# Side-chain replacements in a minibinder for an Htaa domain-containing protein

The target is an Htaa domain-containing protein from Salinibacterium hongtaonis, possibly a single domain of it.

Target sequence: MSETIASTGESPSIGTGLAWGVKDSFLRYITTMPGGSATTSGDATTTRDGSFYFATADQSGFDTTALTGTIKFSGRINFVGHFGALSVSLVDPWLILDSEGGSLSVEWGTGPESRSEIVRVIPDAPVAAGSVLAWRAAETFLSPLAVAQFNSVYRAGEPFAPLAIRVLR

Starting binder sequence: NKKELYDKLKKYLDIVKKKIIDALKKNKDSKKTITFTGNGKYIDEDDDGDWTEKNGTYTYSSTFDLDVLLDPFKFLKKLLEKLEQ

A model of the two together, with the target as the first chain:
Amino acid sequence: MSETIASTGESPSIGTGLAWGVKDSFLRYITTMPGGSATTSGDATTTRDGSFYFATADQSGFDTTALTGTIKFSGRINFVGHFGALSVSLVDPWLILDSEGGSLSVEWGTGPESRSEIVRVIPDAPVAAGSVLAWRAAETFLSPLAVAQFNSVYRAGEPFAPLAIRVLR
Amino acid sequence: NKKELYDKLKKYLDIVKKKIIDALKKNKDSKKTITFTGNGKYIDEDDDGDWTEKNGTYTYSSTFDLDVLLDPFKFLKKLLEKLEQ
Repeated sequence: MSETIASTGESPSIGTGLAWGVKDSFLRYITTMPGGSATTSGDATTTRDGSFYFATADQSGFDTTALTGTIKFSGRINFVGHFGALSVSLVDPWLILDSEGGSLSVEWGTGPESRSEIVRVIPDAPVAAGSVLAWRAAETFLSPLAVAQFNSVYRAGEPFAPLAIRVLR
Repeated sequence: NKKELYDKLKKYLDIVKKKIIDALKKNKDSKKTITFTGNGKYIDEDDDGDWTEKNGTYTYSSTFDLDVLLDPFKFLKKLLEKLEQ
């Protein structure tokens, strides 16, 4: 088996970050309506399968042995529909894991004080993958604090897309 | 200008509802696949789970139950209710 060799001219490997589909039915609604869009900016990028990637901004507050602490990600998704009448921004997700589970918070686009929890997180067991510790599909459930941000279409506890999380070991 | 926005969205709701009903009449099976095309920067994942940044044209397909087309009503209806406040 030949080793994959990164060559000049290929994009660099990205070892860490957060990949998240948010909510399939919300993305379906936004992307299929006339005038709807989902765009990324800053350190956020679309994945090949239509999810969103956020770059790691700071994992210094995370203990990779205890699997507790805070991992900060950066980047922005803007969802727009109905000619601007529907607008939702998700900015700079922060993941907090502890012994009882997890929490993902975002800024909602009106500045740093808009930060609040978007989903509760129930992490699966992570696996080591070279220099990286990875959760492939941490389940998420809509936080009661985020219900109004989605115009109360989803109830608290509604399953949202799982998180794929990779951190440096 | 809230009234004008409200009237525009309400009219759009009626149009979307008709389109969904027409689509359901034409499709007997409960599933539909839509292929999306993107262009520009994107993240790809290899078999080892490593992420790489790439640039170019990519496609992905999403398969969903046809009744998911009713989700636009939920969001639009809630938005109209918000504008009535």

All structures and binding outcomes here are computed predictions, not experimental measurements.

## Helix 1 and flanking contacts

Y12E, in the binder's first helix, is expected to give a stronger binder than the starting design. The tyrosine lies against target P34 and H82, whereas glutamate hydrogen-bonds to H82 and touches F83. A polar partner may suit this histidine better than an aromatic ring does. Y12E is carried forward.

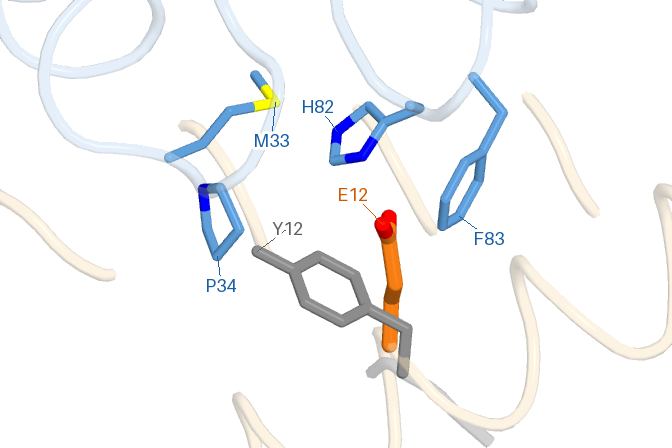
Y12E near target M33, P34, H82 and F83, with the old side chain gray, the new one orange and target residues blue. Each close-up shows one of several predicted models, with close polar atoms joined by dashes; the text counts only contacts that most of the models share.

F36V/K41R/L79F ranks lower than the best design so far and is dropped. In strand 1, valine loses the contact of binder F36 with target T32, while R41 makes a backbone hydrogen bond to target T45. In helix 2, phenylalanine keeps the leucine's contact with target H82 but not A85. Either loss could contribute.

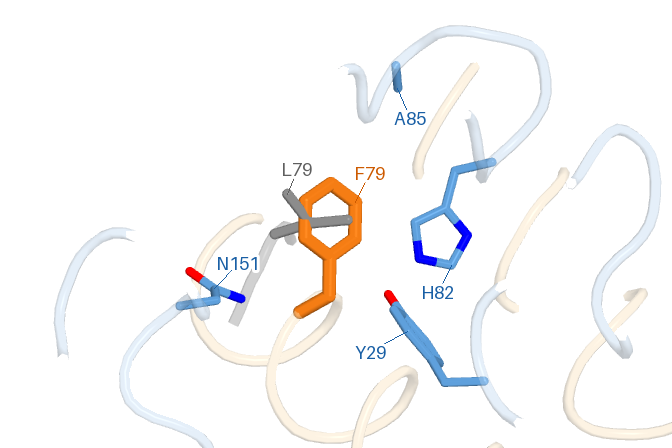
L79F with target Y29, H82, A85 and N151.

## Helix 2 and the surface around target Y29

The predicted effect of P72E is positive, and the replacement is kept. Both residues rest against target Y29, so the local contact does not explain the gain. Removing proline may relax helix 2, and contacts do shift elsewhere: binder L9 reaches target F83, and binder T63 makes a backbone hydrogen bond to target R28.

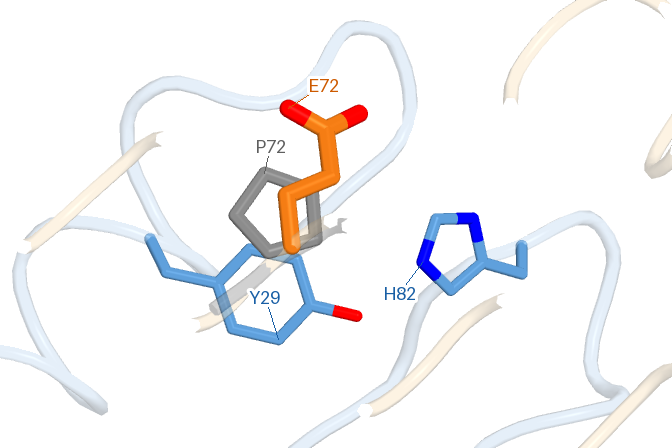
P72E with target Y29 and H82.

F75Y is predicted to be deleterious and is not retained. Binder F75 sits in a largely hydrophobic pocket formed by target F26, Y29, L86, F150, N151, V153 and Y154. Tyrosine keeps these neighbors and adds a hydrogen bond to the F150 backbone, which may not repay the cost of burying a hydroxyl.

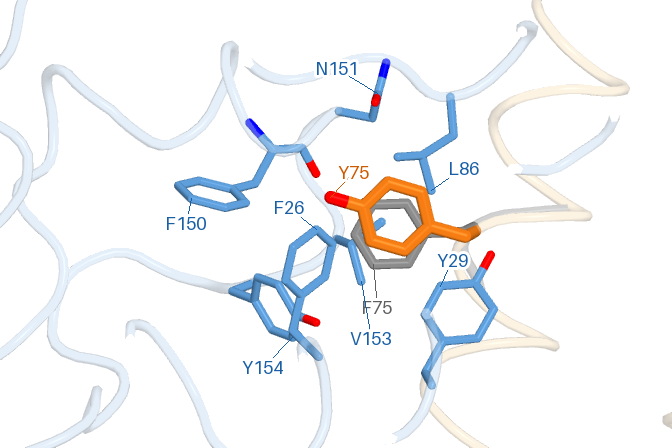
F75Y among target F26, Y29, L86, F150, N151, V153 and Y154.

With F64R/D71E, predicted binding is stronger, and this variant becomes the best design so far. In strand 2, binder F64 only touches target T32, whereas arginine also hydrogen-bonds to it and reaches M33. The longer acid at binder position 71 preserves hydrogen bonds to target S25 and Y154. The arginine's new contacts are a plausible cause, but neither replacement is tested alone.

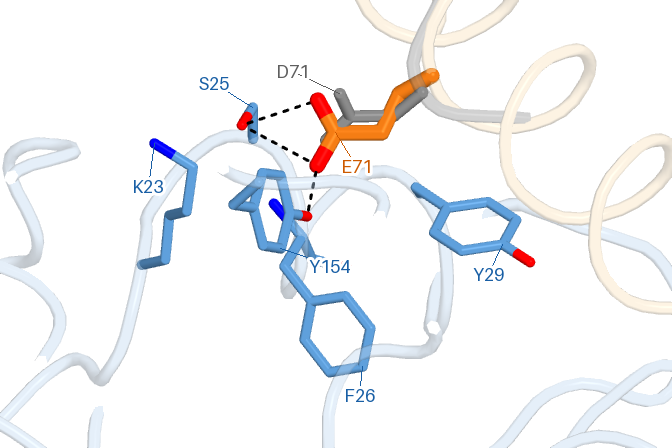
D71E with target K23, S25, F26, Y29 and Y154.

## Strand 2 and the helical contacts

G49F/K74R ranks far lower and is discarded. Binder G49 makes a backbone hydrogen bond to target R166; phenylalanine loses it and meets target V127, A129 and A134 instead. In helix 2, arginine only grazes target V153, which the lysine lies against. Binder F36 also leaves target T31 and T32. A bulky ring may distort a backbone that needs glycine, although K74R could share responsibility.

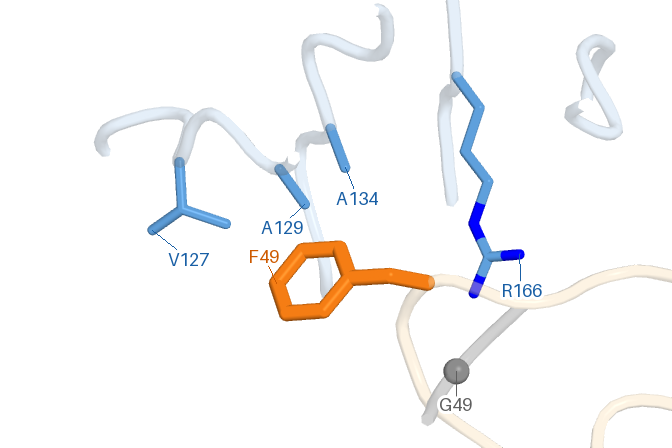
G49F with target V127, A129, A134 and R166.

L5W is predicted to be neutral and is not adopted. Leucine and tryptophan in helix 1 both contact target F83 and A85, while binder L9 and E12 lose touch with F83. The larger ring appears to redistribute packing without improving it.

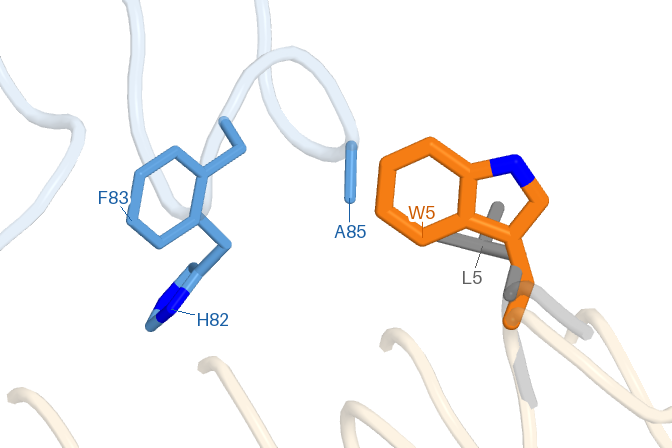
L5W with target H82, F83 and A85.

## The target's Y154 region and its surroundings

F36I/F75M ranks about level with the best design so far, which stays unchanged. Isoleucine keeps target T31 but loses T32. Methionine holds target Y29, L86, N151 and V153, giving up F26, F150 and Y154. New hydrogen bonds, from binder S62 to target T31 and from binder K82 to target N151, may compensate.

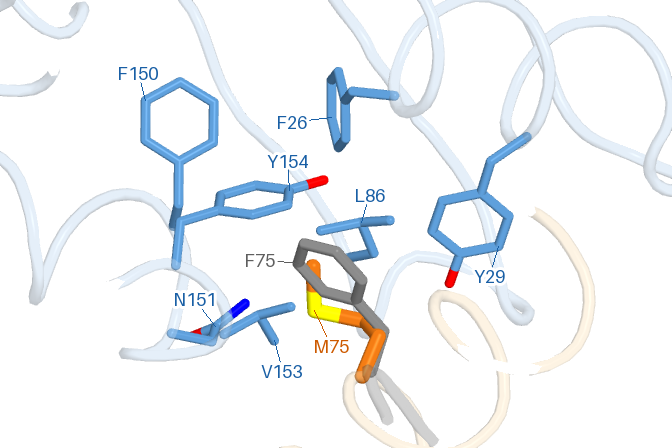
F75M among target F26, Y29, L86, F150, N151, V153 and Y154.

E71V leaves predicted binding essentially unchanged and is not kept. The glutamate's hydrogen bonds to target S25 and Y154 give way to valine packing against Y29 and Y154. Nonpolar contact with these rings seems able to stand in for the polar bonds.

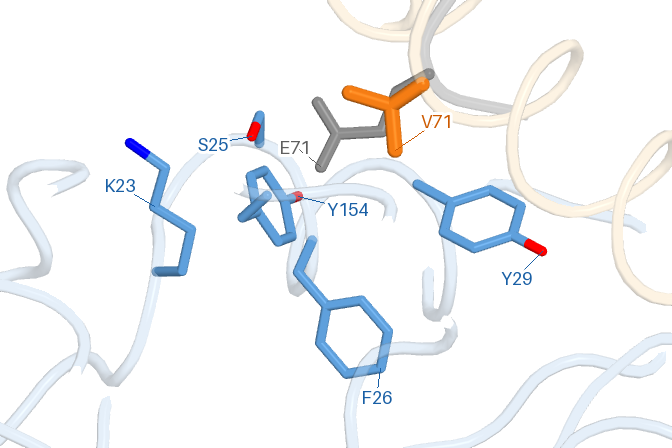
E71V with target K23, S25, F26, Y29 and Y154.

S62E/E71A is expected to be a weaker binder and is set aside. Glutamate at binder position 62 settles against target R28, which serine scarcely reaches, but forms no salt bridge. Alanine loses the hydrogen bonds of binder E71 and only brushes target S25, Y29 and Y154. Unlike valine, it may be too small to compensate, though the effect of S62E cannot be separated.

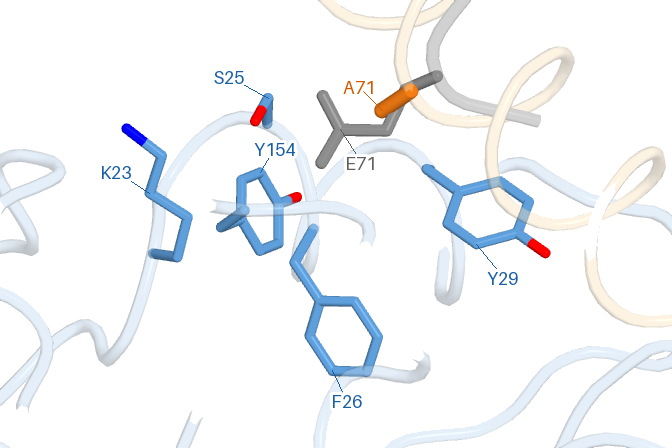
E71A with target K23, S25, F26, Y29 and Y154.

For E71V/F75M, the predicted effect is negligible, and neither replacement is carried forward. Valine trades hydrogen bonds to target S25 and Y154 for contacts with Y29, V153 and Y154. Methionine again reaches less of the pocket than phenylalanine, and binder K82 again bonds to target N151. This face of helix 2 evidently tolerates different hydrophobic arrangements.

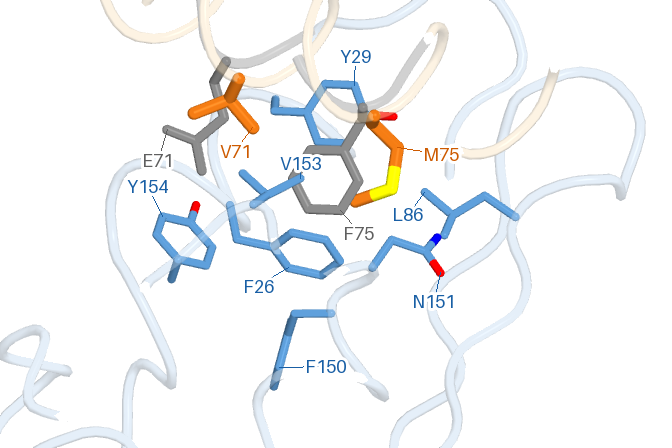
E71V and F75M with target F26, Y29, L86, F150, N151, V153 and Y154.

Predicted binding is much weaker with Y42L/E72W/F75G, which is rejected. Leucine in strand 1 loses the tyrosine's contact with target R48. Tryptophan keeps target Y29 but exchanges H82 for M33 and P34. Glycine vacates the pocket, leaving only a backbone hydrogen bond to target N151. An empty pocket and a less stable helix are likely contributors, but no replacement is isolated.

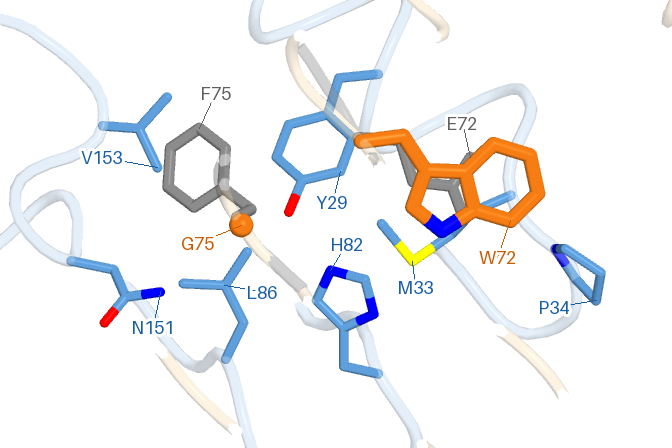
E72W and F75G with target Y29, M33, P34, H82, L86, N151 and V153.

## Polar contacts at target R28, R166 and N151

G38K/D50E/D67E ranks higher and becomes the best design so far. Binder position 38 has no persistent target contact before or after, and D50E gives up a salt bridge to target R166. In helix 2, D67 makes no lasting contact, whereas the longer glutamate touches target S25 and forms a salt bridge with R28. That pairing may drive the gain, although lysine could also stabilize strand 1 relative to glycine.

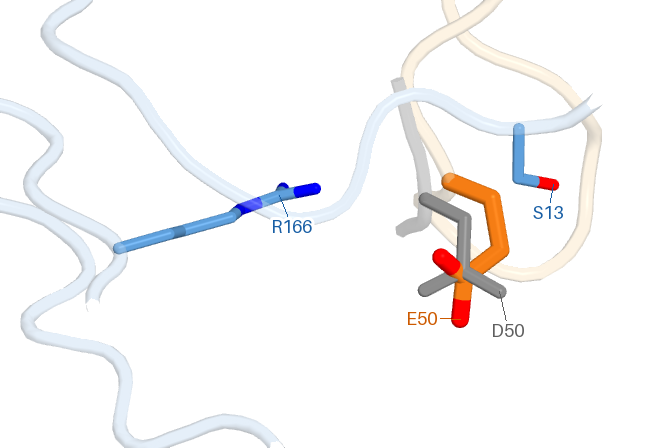
D50E with target S13 and R166.

K78S is expected to bind about as well and is not taken up. The lysine in helix 2 only skims target N151, S152 and V153, while serine hydrogen-bonds to the side chain and backbone of N151. These bonds may be offset by the loss of a backbone hydrogen bond between binder E53 and target S11.

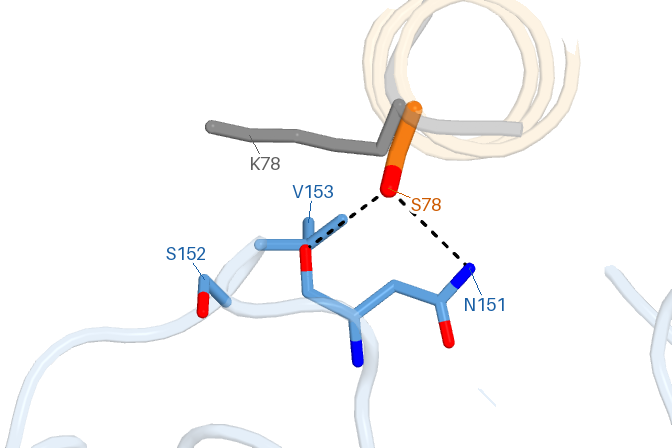
K78S with target N151, S152 and V153.

The predicted effect of V68D/F75Y is negative, so both are dropped. Aspartate replaces the valine's packing against target R28 and Y29 with a salt bridge to R28. Tyrosine again bonds to the target F150 backbone. Hydrogen bonds from binder E12 to target H82 and binder T63 to target R28 disappear. Since F75Y alone ranks lower, the contribution of V68D remains uncertain.

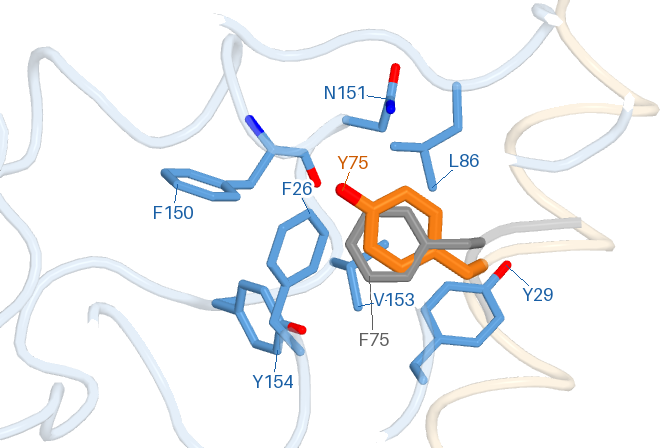
F75Y with target F26, Y29, L86, F150, N151, V153 and Y154.

## Strand 2 at the target's D49–G50 turn

Y60L is predicted to be strongly deleterious and is not retained. The tyrosine lies against target D49 and G50, whereas leucine finds no stable contact. The binder shifts: its I34 and F36 leave the target's T31–T32 patch, and its R64 comes near the like-charged target R28. The ring probably helps fix the binder's orientation.

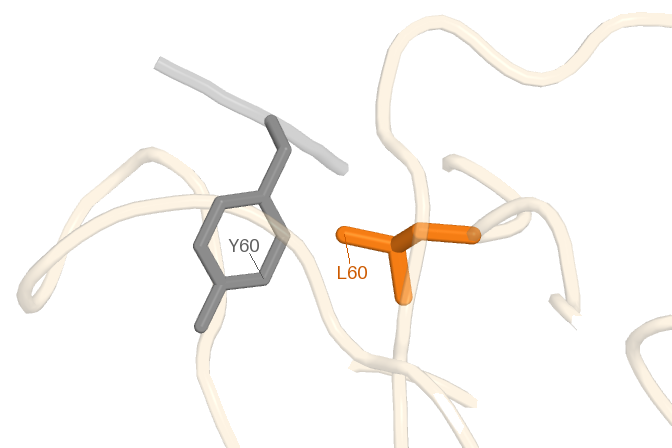
Y60L, with the old binder superimposed on the new pose and no target residue near enough to be drawn.

## What the predictions favor

The best design overall carries Y12E/G38K/D50E/F64R/D67E/E71E's parent change aside, as follows: Y12E, G38K, D50E, F64R, D67E, D71E and P72E. It ranks far higher than the starting design, and its interface is predicted with confidence.

Final binder sequence: NKKELYDKLKKELDIVKKKIIDALKKNKDSKKTITFTKNGKYIDEDDDGEWTEKNGTYTYSSTRDLEVLLEEFKFLKKLLEKLEQ

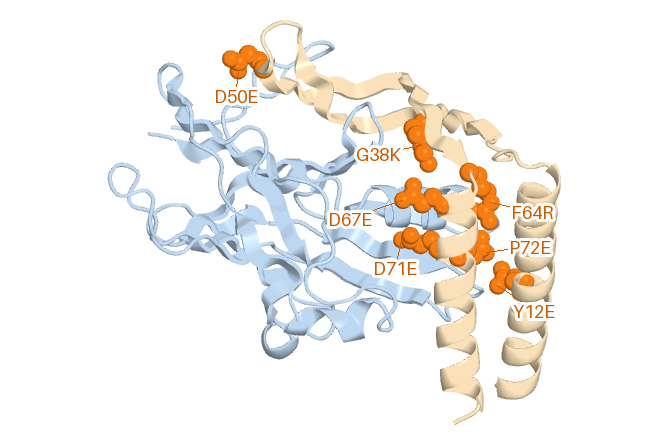
The final complex, with the target pale blue, the binder pale orange and side chains that differ from the start as orange spheres.

On the binder's strands, the predictions favor an aromatic ring at position 60 against target D49 and G50, and probably glycine at 49. Binder I43 pairs its backbone with target T46 and R48, D44 forms a salt bridge with R48, and W51 lies among target T16, G17, A19, Y53, A164 and R166. These three binder residues are never replaced, so their importance is inferred from contacts alone.

On helix 2, position 75 favors phenylalanine in the target's hydrophobic pocket, with methionine tolerated in the combinations tried. Position 71 accepts either glutamate for hydrogen bonds or valine for packing near target Y154, and position 72 prefers glutamate to proline.

Around this core, the models favor glutamate at binder position 12 beside target H82. Arginine at 64 near target T32 and glutamate at 67 near target R28 also appear useful, though each is tested only in combination.

The clearest changes to avoid are tyrosine at binder position 75 and leucine at 60. Glycine at 75, alanine at 71 and a bulky residue at 49 are suspect on the evidence of combined replacements. An added hydrogen bond or a larger side chain does not by itself strengthen predicted binding.